Mutational analysis of a nanobody against a Sphingomonas lysozyme inhibitor domain protein

The target is a C-type lysozyme inhibitor domain-containing protein from Sphingomonas.

Target sequence: MAALALLALAGCGDSEDAPSANVASPASVPTATPSVVASRVPERLTVTTNEPFYSVAIDRDVLTLTGVDMPRRTLRVVNRHVAVEARAWEARDDRGTIGVRVVRAPCEDDMSGAPRDFTATLTIDGRATVRGCGFVGTPAPPPGEASPVAATIPARFIGRWNRDAAACATPAASIEGVRVTPSELWFHESVGVVKRVEPIGPDQIRVTAAYEGEGERWTATQTLRVEGDRLVIVTDGRPFSRIRCPQ

Starting nanobody, numbered sequentially along the chain: QVQLQESGGGLVQAGGSLRLSCAKSGRGLSIHMVGWFRQAPGKEREFVAAILWDFGVTNYADSVKGRFTILRDKGMNTAYLQMNSLEPEDTAVYYCAAVLEYPRSDDTKRFWGQGTQVTVSS

Predicted complex (target, then binder):
């Protein structure tokens, strides 16, 4: 049991007029309750290491270790240490224990120019520590990476499209229709939420969308080309032509 | 089915440049991270560069910092390794590797490419 729950010590634990259990004296020694200052290291962050390359995501009581040479591990945080400029987590699963220590200090491993405000160390199952960097959210993109492209499908692609006029007239009987909106592509049993639209020709765009359907999620890139009243969508190198359906 | 396809290798003079590509094809599974590794004859496979897909965060081995750049095109599900100022010591088989995620699950599947030869002549 940690004996650090008490607020005051030097000059008396209750050096003030009344026992002030939740208030730390500015001059007191560190006690069990670091109640005065929120840590400058957030509770949620991601750590990466280089050799080996690992990614560690920390979110509340869950620590997720991912690498290319091992199965992913999802571990429960069993111990924490919090200080003004540092945090540490100990997490456990049925295979062992992972320790992560993070300090608020600039990290030298980033040559991309994107800032990383945290230095980290990772210990897997009691083995030698591996150094890395920590970050929160999406860092600024590296110099030279293209800015995000618009995520809105242009008007000339929008509408209901289907194989032929018969399919347009009876959409419930067709599985080949698509409904295109500025932000979504609606297929028979899947919906794509548009994430990126790149113009690649006067009537041609490349669309990246996050799809969900039949209990699965995936990201796909498709080329959309409009030729008069026809829409050609290329998926996995396979074109499919549709006509515009009346409103 | 999901596949990784590597391309872009070949023979180049010292000081030259190459761009490797690693493209995910097929439906299902989302890219979580992509890494590039290399193995020279008689040596162990070593880390070169990696990218966390959604964050765009990149990591590099010290031996390639400043010369190599890993890039992603989320629209093409493709990672690139731009290799500049190539030296004979960069001669190796280069592999891409990806960690892919299942929908609505913490489970992952790992894929390795077949490798592409890069030869830097002096």
């Amino acid at each position: 049991m940690a004996a650090l729950a008490l607020l005051a010590l030097a000059g008396c634990g209750d050096s003030e007029d009344a026992p002030s259990a939740n208030v730390a004296s500015p001059a007191s020694v560190p006690t069990a309750t670091p109640s005065v200052v929120a840590s400058r290291v957030p509770e949620r962050l991601t750590v990466t290491t280089n050799e080996p390359f690992y990614s560690v995501a920390i979110d509340r009581d869950v620590l997720t270790l991912t690498g290319v040479d091992m199965p992913r591990r999802t571990l429960r945080v069993v111990n924490r240490h919090v200080a003004v400029e540092a945090r540490a987590w100990e997490a456990r699963d049925d295979r062992g224990t992972i320790g992560v220590r993070v300090v608020r200090a600039p990290c030298e491993d980033d040559m991309s120019g994107a800032p990383r405000d945290f230095t980290a160390t990772l210990t897997i199952d009691g083995r030698a520590t591996v150094r890395g960097c920590g970050f929160v959210g999406t860092p600024a993109p590296p110099p030279g990476e293209a800015s995000p492209v618009a995520a809105t499908i242009p008007a000339r692609f929008i509408g209901r499209w289907n194989r032929d006029a018969a399919a347009c007239a009876t959409p419930a009987a067709s599985i080949e229709g698509v409904r295109v909106t500025p932000s979504e592509l609606w297929f028979h049993e899947s919906v794509g939420v548009v994430k990126r639209v790149e113009p690649i020709g006067p009537d041609q765009i490349r669309v990246t969308a996050a799809y969900e359907g039949e209990g699965e999620r995936w990201t796909a890139t498709q080329t959309l080309r409009v030729e008069g009243d026809r829409l050609v969508i290329v998926t996995d190198g396979r074109p499919f032509s549709r006509i515009r359906c009346p409103q | 089915q999901v596949q990784l396809q590597e391309s872009g290798g070949g023979l180049v003079q010292a000081g030259g440049s190459l761009r490797l590509s690693c493209a995910k094809s097929g439906r299902g599974l989302s890219i979580h991270m992509v890494g590039w590794f290399r193995q020279a004859p008689g040596k162990e496979r070593e880390f070169v560069a990696a990218i966390l897909w959604d964050f765009g965060v990149t990591n590099y081995a010290d031996s390639v910092k400043g010369r190599f750049t890993i890039l992603r095109d989320k629209g093409m599900n493709t990672a690139y390794l731009q290799m500049n100022s190539l030296e004979p010591e960069d001669t190796a088989v280069y592999y891409c590797a990806a960690v892919l995620e299942y929908p609505r699950s913490d489970d992952t599947k790992r894929f390795w490419g077949q490798g592409t030869q890069v030869t830097v002549s002096s």

None of these binders has been made or assayed; all structures and binding effects are predictions.

Once L29Y, P103S and D106P are introduced, the predicted interaction weakens greatly. In the starting binder, Leu29 grazes target Arg217, Pro103 rests on target Glu216, and Asp106 hydrogen-bonds to the backbone of target Arg72. The variant has no reliable pose. Moving a proline within CDR3 may reshape the loop, but no single mutation can be blamed.

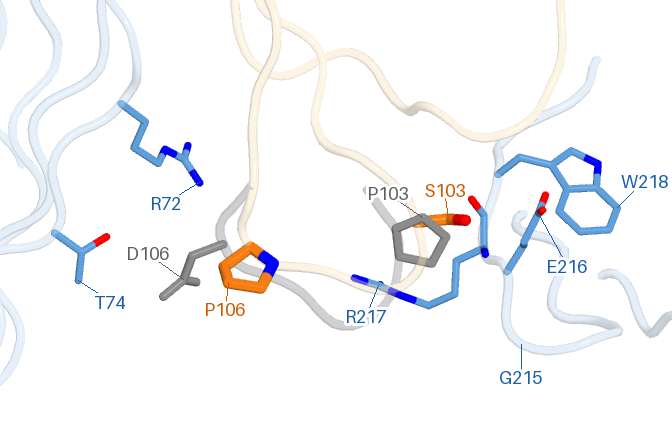
P103S and D106P on the earlier pose near target Arg72 and Glu216, with old side chains gray, new ones orange and target residues blue. The close-ups each come from a single predicted structure, whose polar contacts are dashed; the text counts only contacts that most of the models share.

With G26S and P103R, the binder is expected to bind far less tightly. Binder Gly26 makes no stable contact, while Pro103 lies against target Glu216. Arginine might have paired with that acid, yet no convincing complex forms, and the original contacts do not explain why.

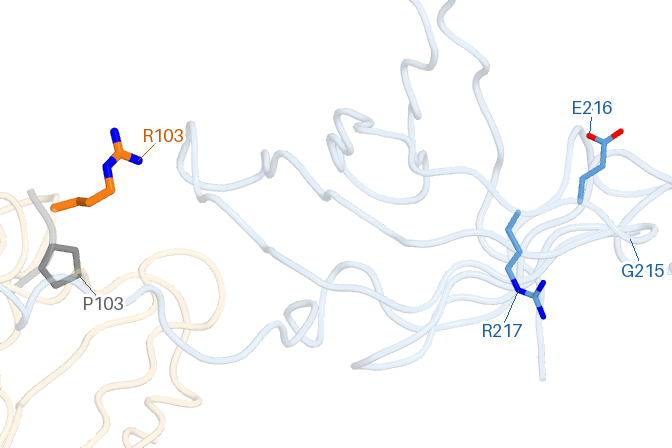
P103R beside target Glu216 and Arg217.

Predicted binding after L52A, N59A and V99Q is sharply reduced. Binder Leu52 in CDR2 covers target Thr48 and Phe135, Asn59 hydrogen-bonds to target Thr48, Asn50 and Arg116, and Val99 in CDR3 sits against target Thr66 and Val68. Truncating the first two and making the third polar plausibly removes too much support, and the placement becomes uncertain. The starting binder remains the current lead.

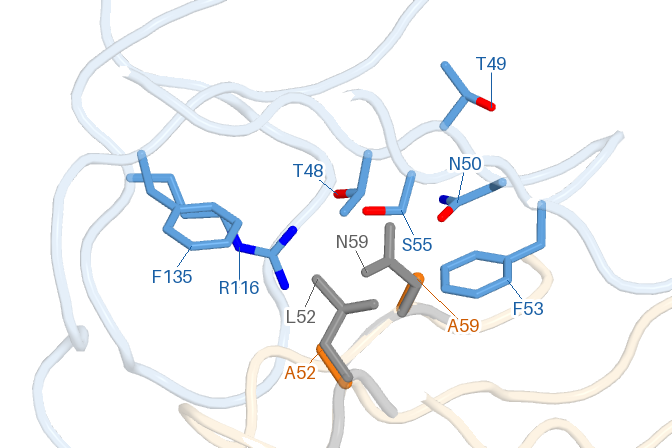
L52A and N59A on the earlier pose, near target Thr48, Asn50, Arg116 and Phe135.

If the binder carries H32D, E101Y and R110L, it is predicted to bind much more strongly. In CDR1, His32 only leans on target Thr66, whereas Asp32 adds a hydrogen bond to it and a salt bridge to target Arg72. In CDR3, Tyr101 lies against that arginine in place of the Glu101 salt bridge. Leu110 touches target Asp69, giving up the hydrogen bonds from Arg110 to the backbone of target Val68 and Met70.

The pose shifts, bringing binder Met33 onto target Gly67 and Val68, and Phe37 onto target Asp69. Binder Arg45 loses its salt bridge to Asp69, and Phe47 leaves target Asn50 and Glu51. Flanking target Arg72 with an acid and an aromatic ring may explain the gain, although no mutation is isolated. All three are carried forward in the current lead.

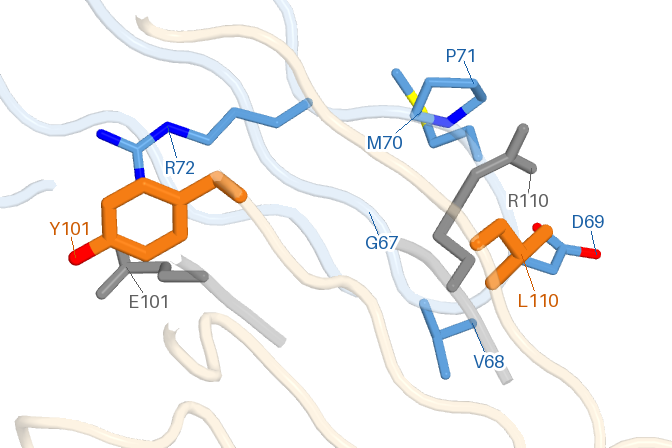
E101Y and R110L beside target Val68, Asp69, Met70 and Arg72.

V34S with V57I is probably neutral for predicted binding. Binder Val34 has no lasting contact, and serine merely brushes target Val68. The longer Ile57 in CDR2 keeps target Phe53 and Phe135 while trading Thr48 for Pro139. Neither mutation is retained from this design.

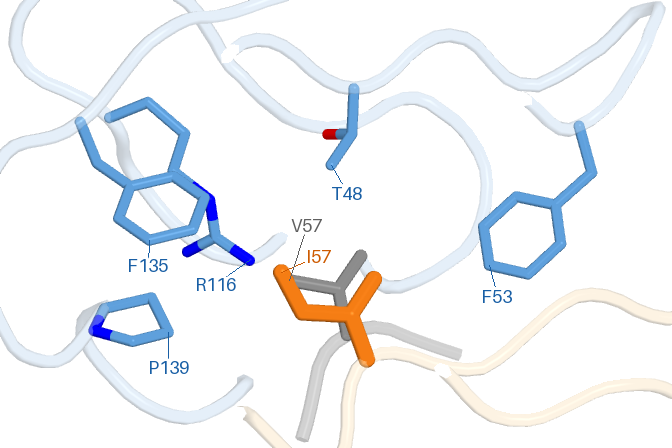
V57I among target Thr48, Phe53, Phe135 and Pro139.

The F55W, D106R and L110P variant, modelled with the target, appears to be a far weaker binder. In the current lead, Phe55 of CDR2 nestles among target Thr46, Phe135, Gly137 and Pro139, Asp106 touches target Thr74, and Leu110 meets target Asp69. No dependable pose emerges. Tryptophan may fit this patch poorly, or the charge reversal and proline may disturb CDR3.

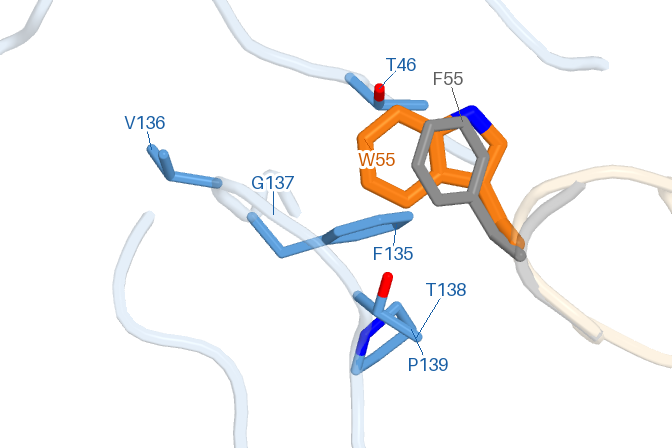
F55W on the earlier pose, near target Thr46, Phe135 and Pro139.

Once D32V, V57P and Y101F are introduced, the modelled interaction weakens severely. Valine cannot reproduce the polar bonds from binder Asp32 to target Thr66 and Arg72, and proline may distort CDR2 where Val57 meets target Phe53 and Phe135. Phe101 retains the ring that lies on target Arg72 and seems the mildest change, but without a trustworthy pose this remains an inference.

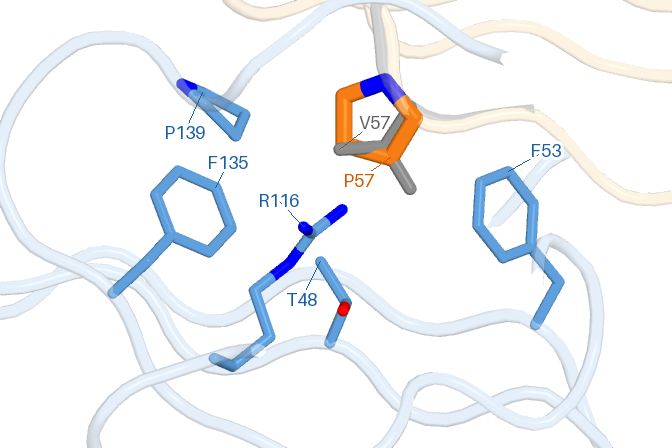
V57P on the earlier pose, near target Thr48, Phe53 and Phe135.

With Y101H, P103H and L110R, the binder is expected to bind far less tightly. His101 keeps contact with target Arg72 and adds a hydrogen bond, while His103 reaches target Arg217 where proline had no steady partner. The restored Arg110, however, only skims target Val68 and Asp69. Binder Asp32 loses its hydrogen bond to target Thr66, and Phe37 parts from Asp69. New framework contacts with target Gly144 and Glu145 apparently do not compensate.

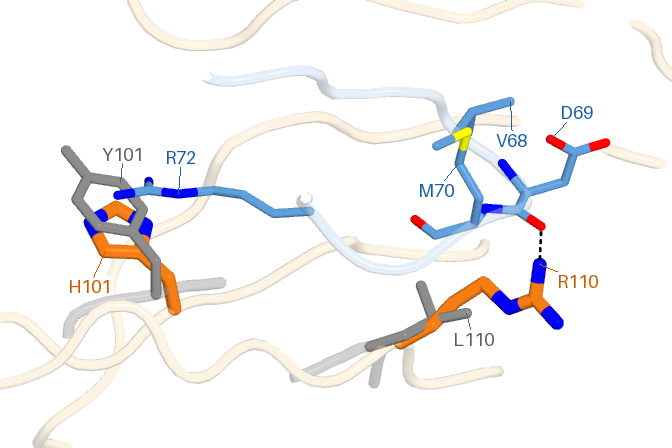
Y101H and L110R beside target Val68, Asp69 and Arg72.

Predicted binding after P103F and T108D is essentially unchanged. Neither proline nor phenylalanine at binder position 103 engages the target consistently. Asp108 stays against target Arg72 but loses the hydrogen bond from Thr108 to its backbone, and forms no salt bridge. That bond may be dispensable here. The current lead stands.

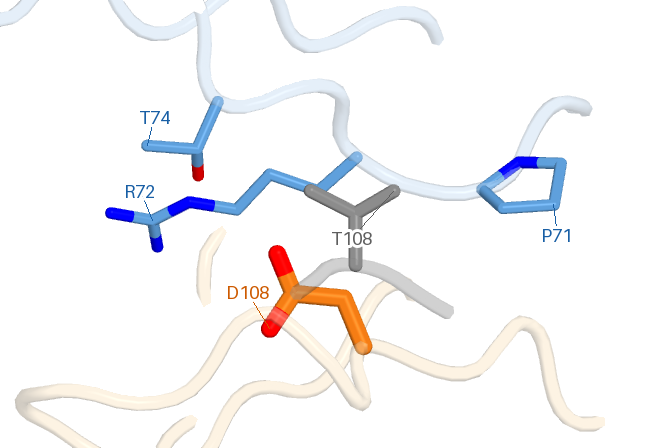
T108D near target Pro71, Arg72 and Thr74.

If the binder carries F55I, Y101I and R104H, it is predicted to bind much less strongly. Binder Arg104 has no regular partner, but Phe55 lies on target Phe135 and Pro139, and Tyr101 on target Arg72. Branched isoleucine may be a poor substitute for these flat rings, although the pose is too uncertain to tell.

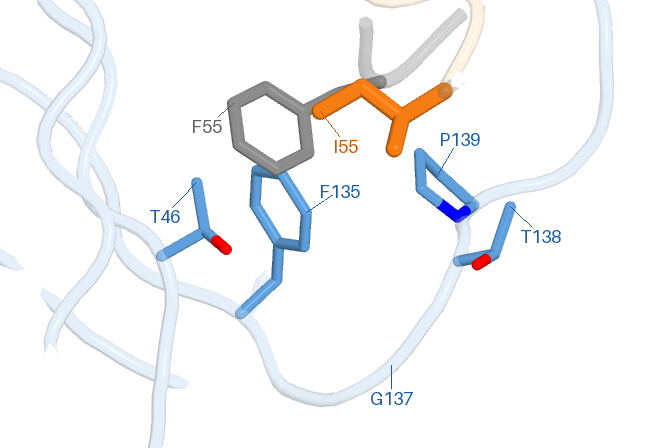
F55I beside target Thr46, Phe135 and Pro139.

V57I with Y102D is a probable improvement in predicted binding. Binder Ile57 again exchanges target Thr48 for Pro139 while keeping Phe53 and Phe135, a nonpolar surface suited to its side chain. Position 102 in CDR3 has no steady contact as either tyrosine or aspartate. Because V57I brought no gain alongside V34S, Y102D may help indirectly, or V34S may have masked a benefit; the contacts do not settle this. Both mutations pass into the current lead.

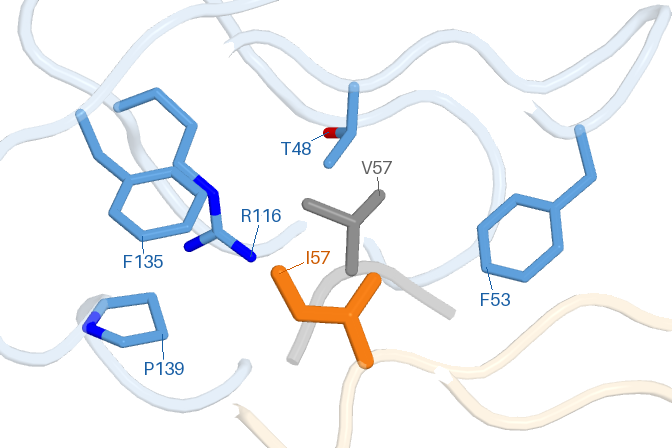
V57I near target Phe53, Phe135 and Pro139.

The F55D, Y101K and D106P variant, modelled with the target, seems a much weaker binder. Aspartate puts a charge where binder Phe55 meets target Thr46, Phe135, Pro139 and Thr152. Lysine replaces Tyr101 beside the like charge of target Arg72, and proline removes the salt bridge that Asp106 now makes with target Arg179. Any of these could explain why no settled pose is found.

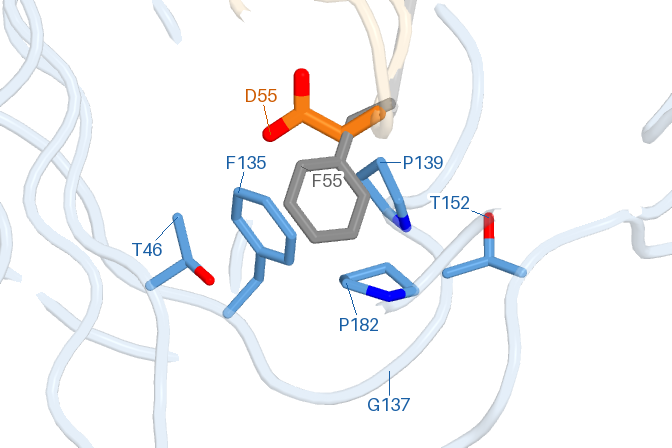
F55D on the earlier pose, near target Phe135, Pro139 and Thr152.

Once L29F, T108W and L110H are introduced, the predicted interaction weakens markedly. Phe29 loses the glancing contact of Leu29 with target Trp186. Trp108 stays on target Arg72 without the backbone hydrogen bond, while His110 leaves target Asp69 and bonds to the backbone of Val68 and Met70. The pose moves, loosening binder Asp32 from target Thr66 and Arg72, and Phe47 from target Val68. Added bulk may be displacing the binder.

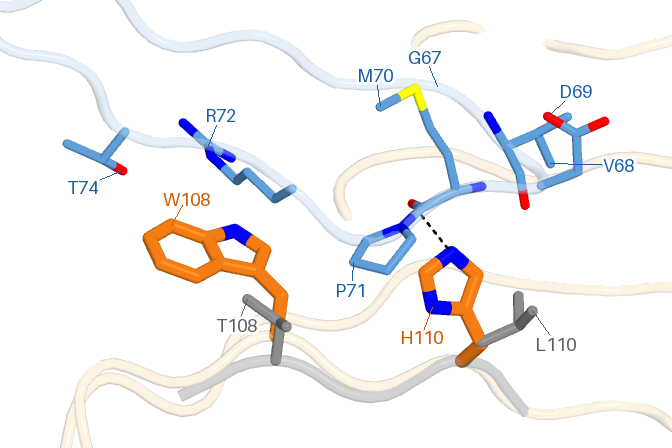
T108W and L110H near target Val68, Met70 and Arg72, with the earlier binder laid onto the new pose.

With N59L and Y101Q, the binder is expected to bind far less tightly. Leucine cannot make the side-chain hydrogen bonds that binder Asn59 offers target Asn50, and glutamine lacks the ring that Tyr101 lays against target Arg72. No credible pose results, and either loss may be responsible.

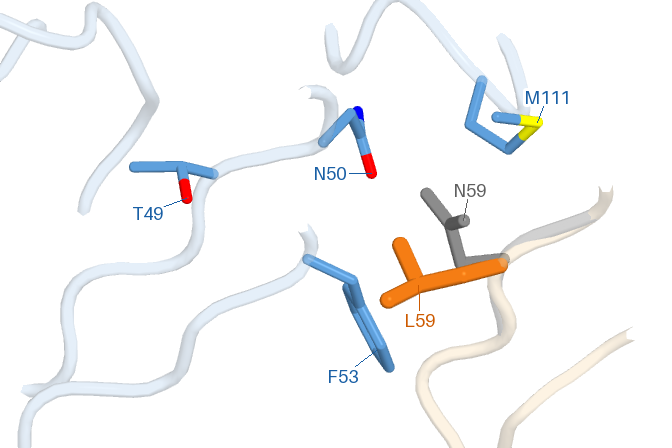
N59L on the earlier pose, near target Asn50 and Phe53.

The best design overall carries H32D, V57I, E101Y, Y102D and R110L. It is predicted to bind far better than the starting nanobody, with a confidently modelled interface.

Final sequence: QVQLQESGGGLVQAGGSLRLSCAKSGRGLSIDMVGWFRQAPGKEREFVAAILWDFGITNYADSVKGRFTILRDKGMNTAYLQMNSLEPEDTAVYYCAAVLYDPRSDDTKLFWGQGTQVTVSS

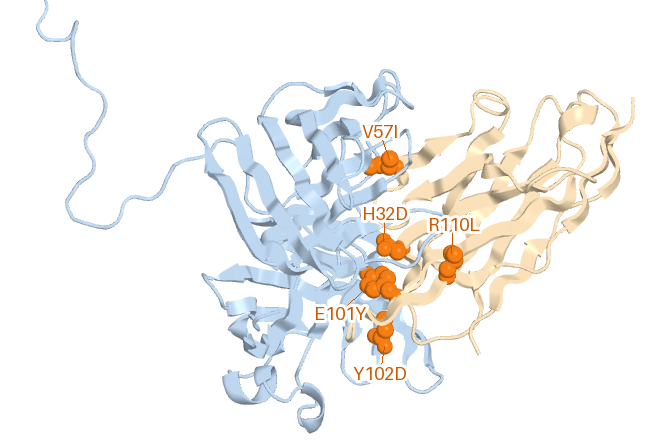
The final complex, with the target pale blue, the binder pale orange and side chains that differ from the start as orange spheres.

The predictions favor a binder that grips target residues Thr66 to Arg72, with an acid at position 32, tyrosine at 101 and leucine at 110. Binder Met33, Phe37, Phe47 and Val99 supply nonpolar cover for target Val68. In CDR2, they favor phenylalanine at 55, isoleucine or valine at 57 against target Phe53 and Phe135, and asparagine at 59 for hydrogen bonding to target Asn50. At the periphery, binder Arg27 pairs with target Glu212, and Asp106 with target Arg179.

The predictions disfavor designs that replace Phe55, Asn59 or Tyr101, put proline at 57, 106 or 110, or loosen the hold of Asp32 on target Thr66 and Arg72. Since every design combines mutations, these preferences are better supported as a set than individually.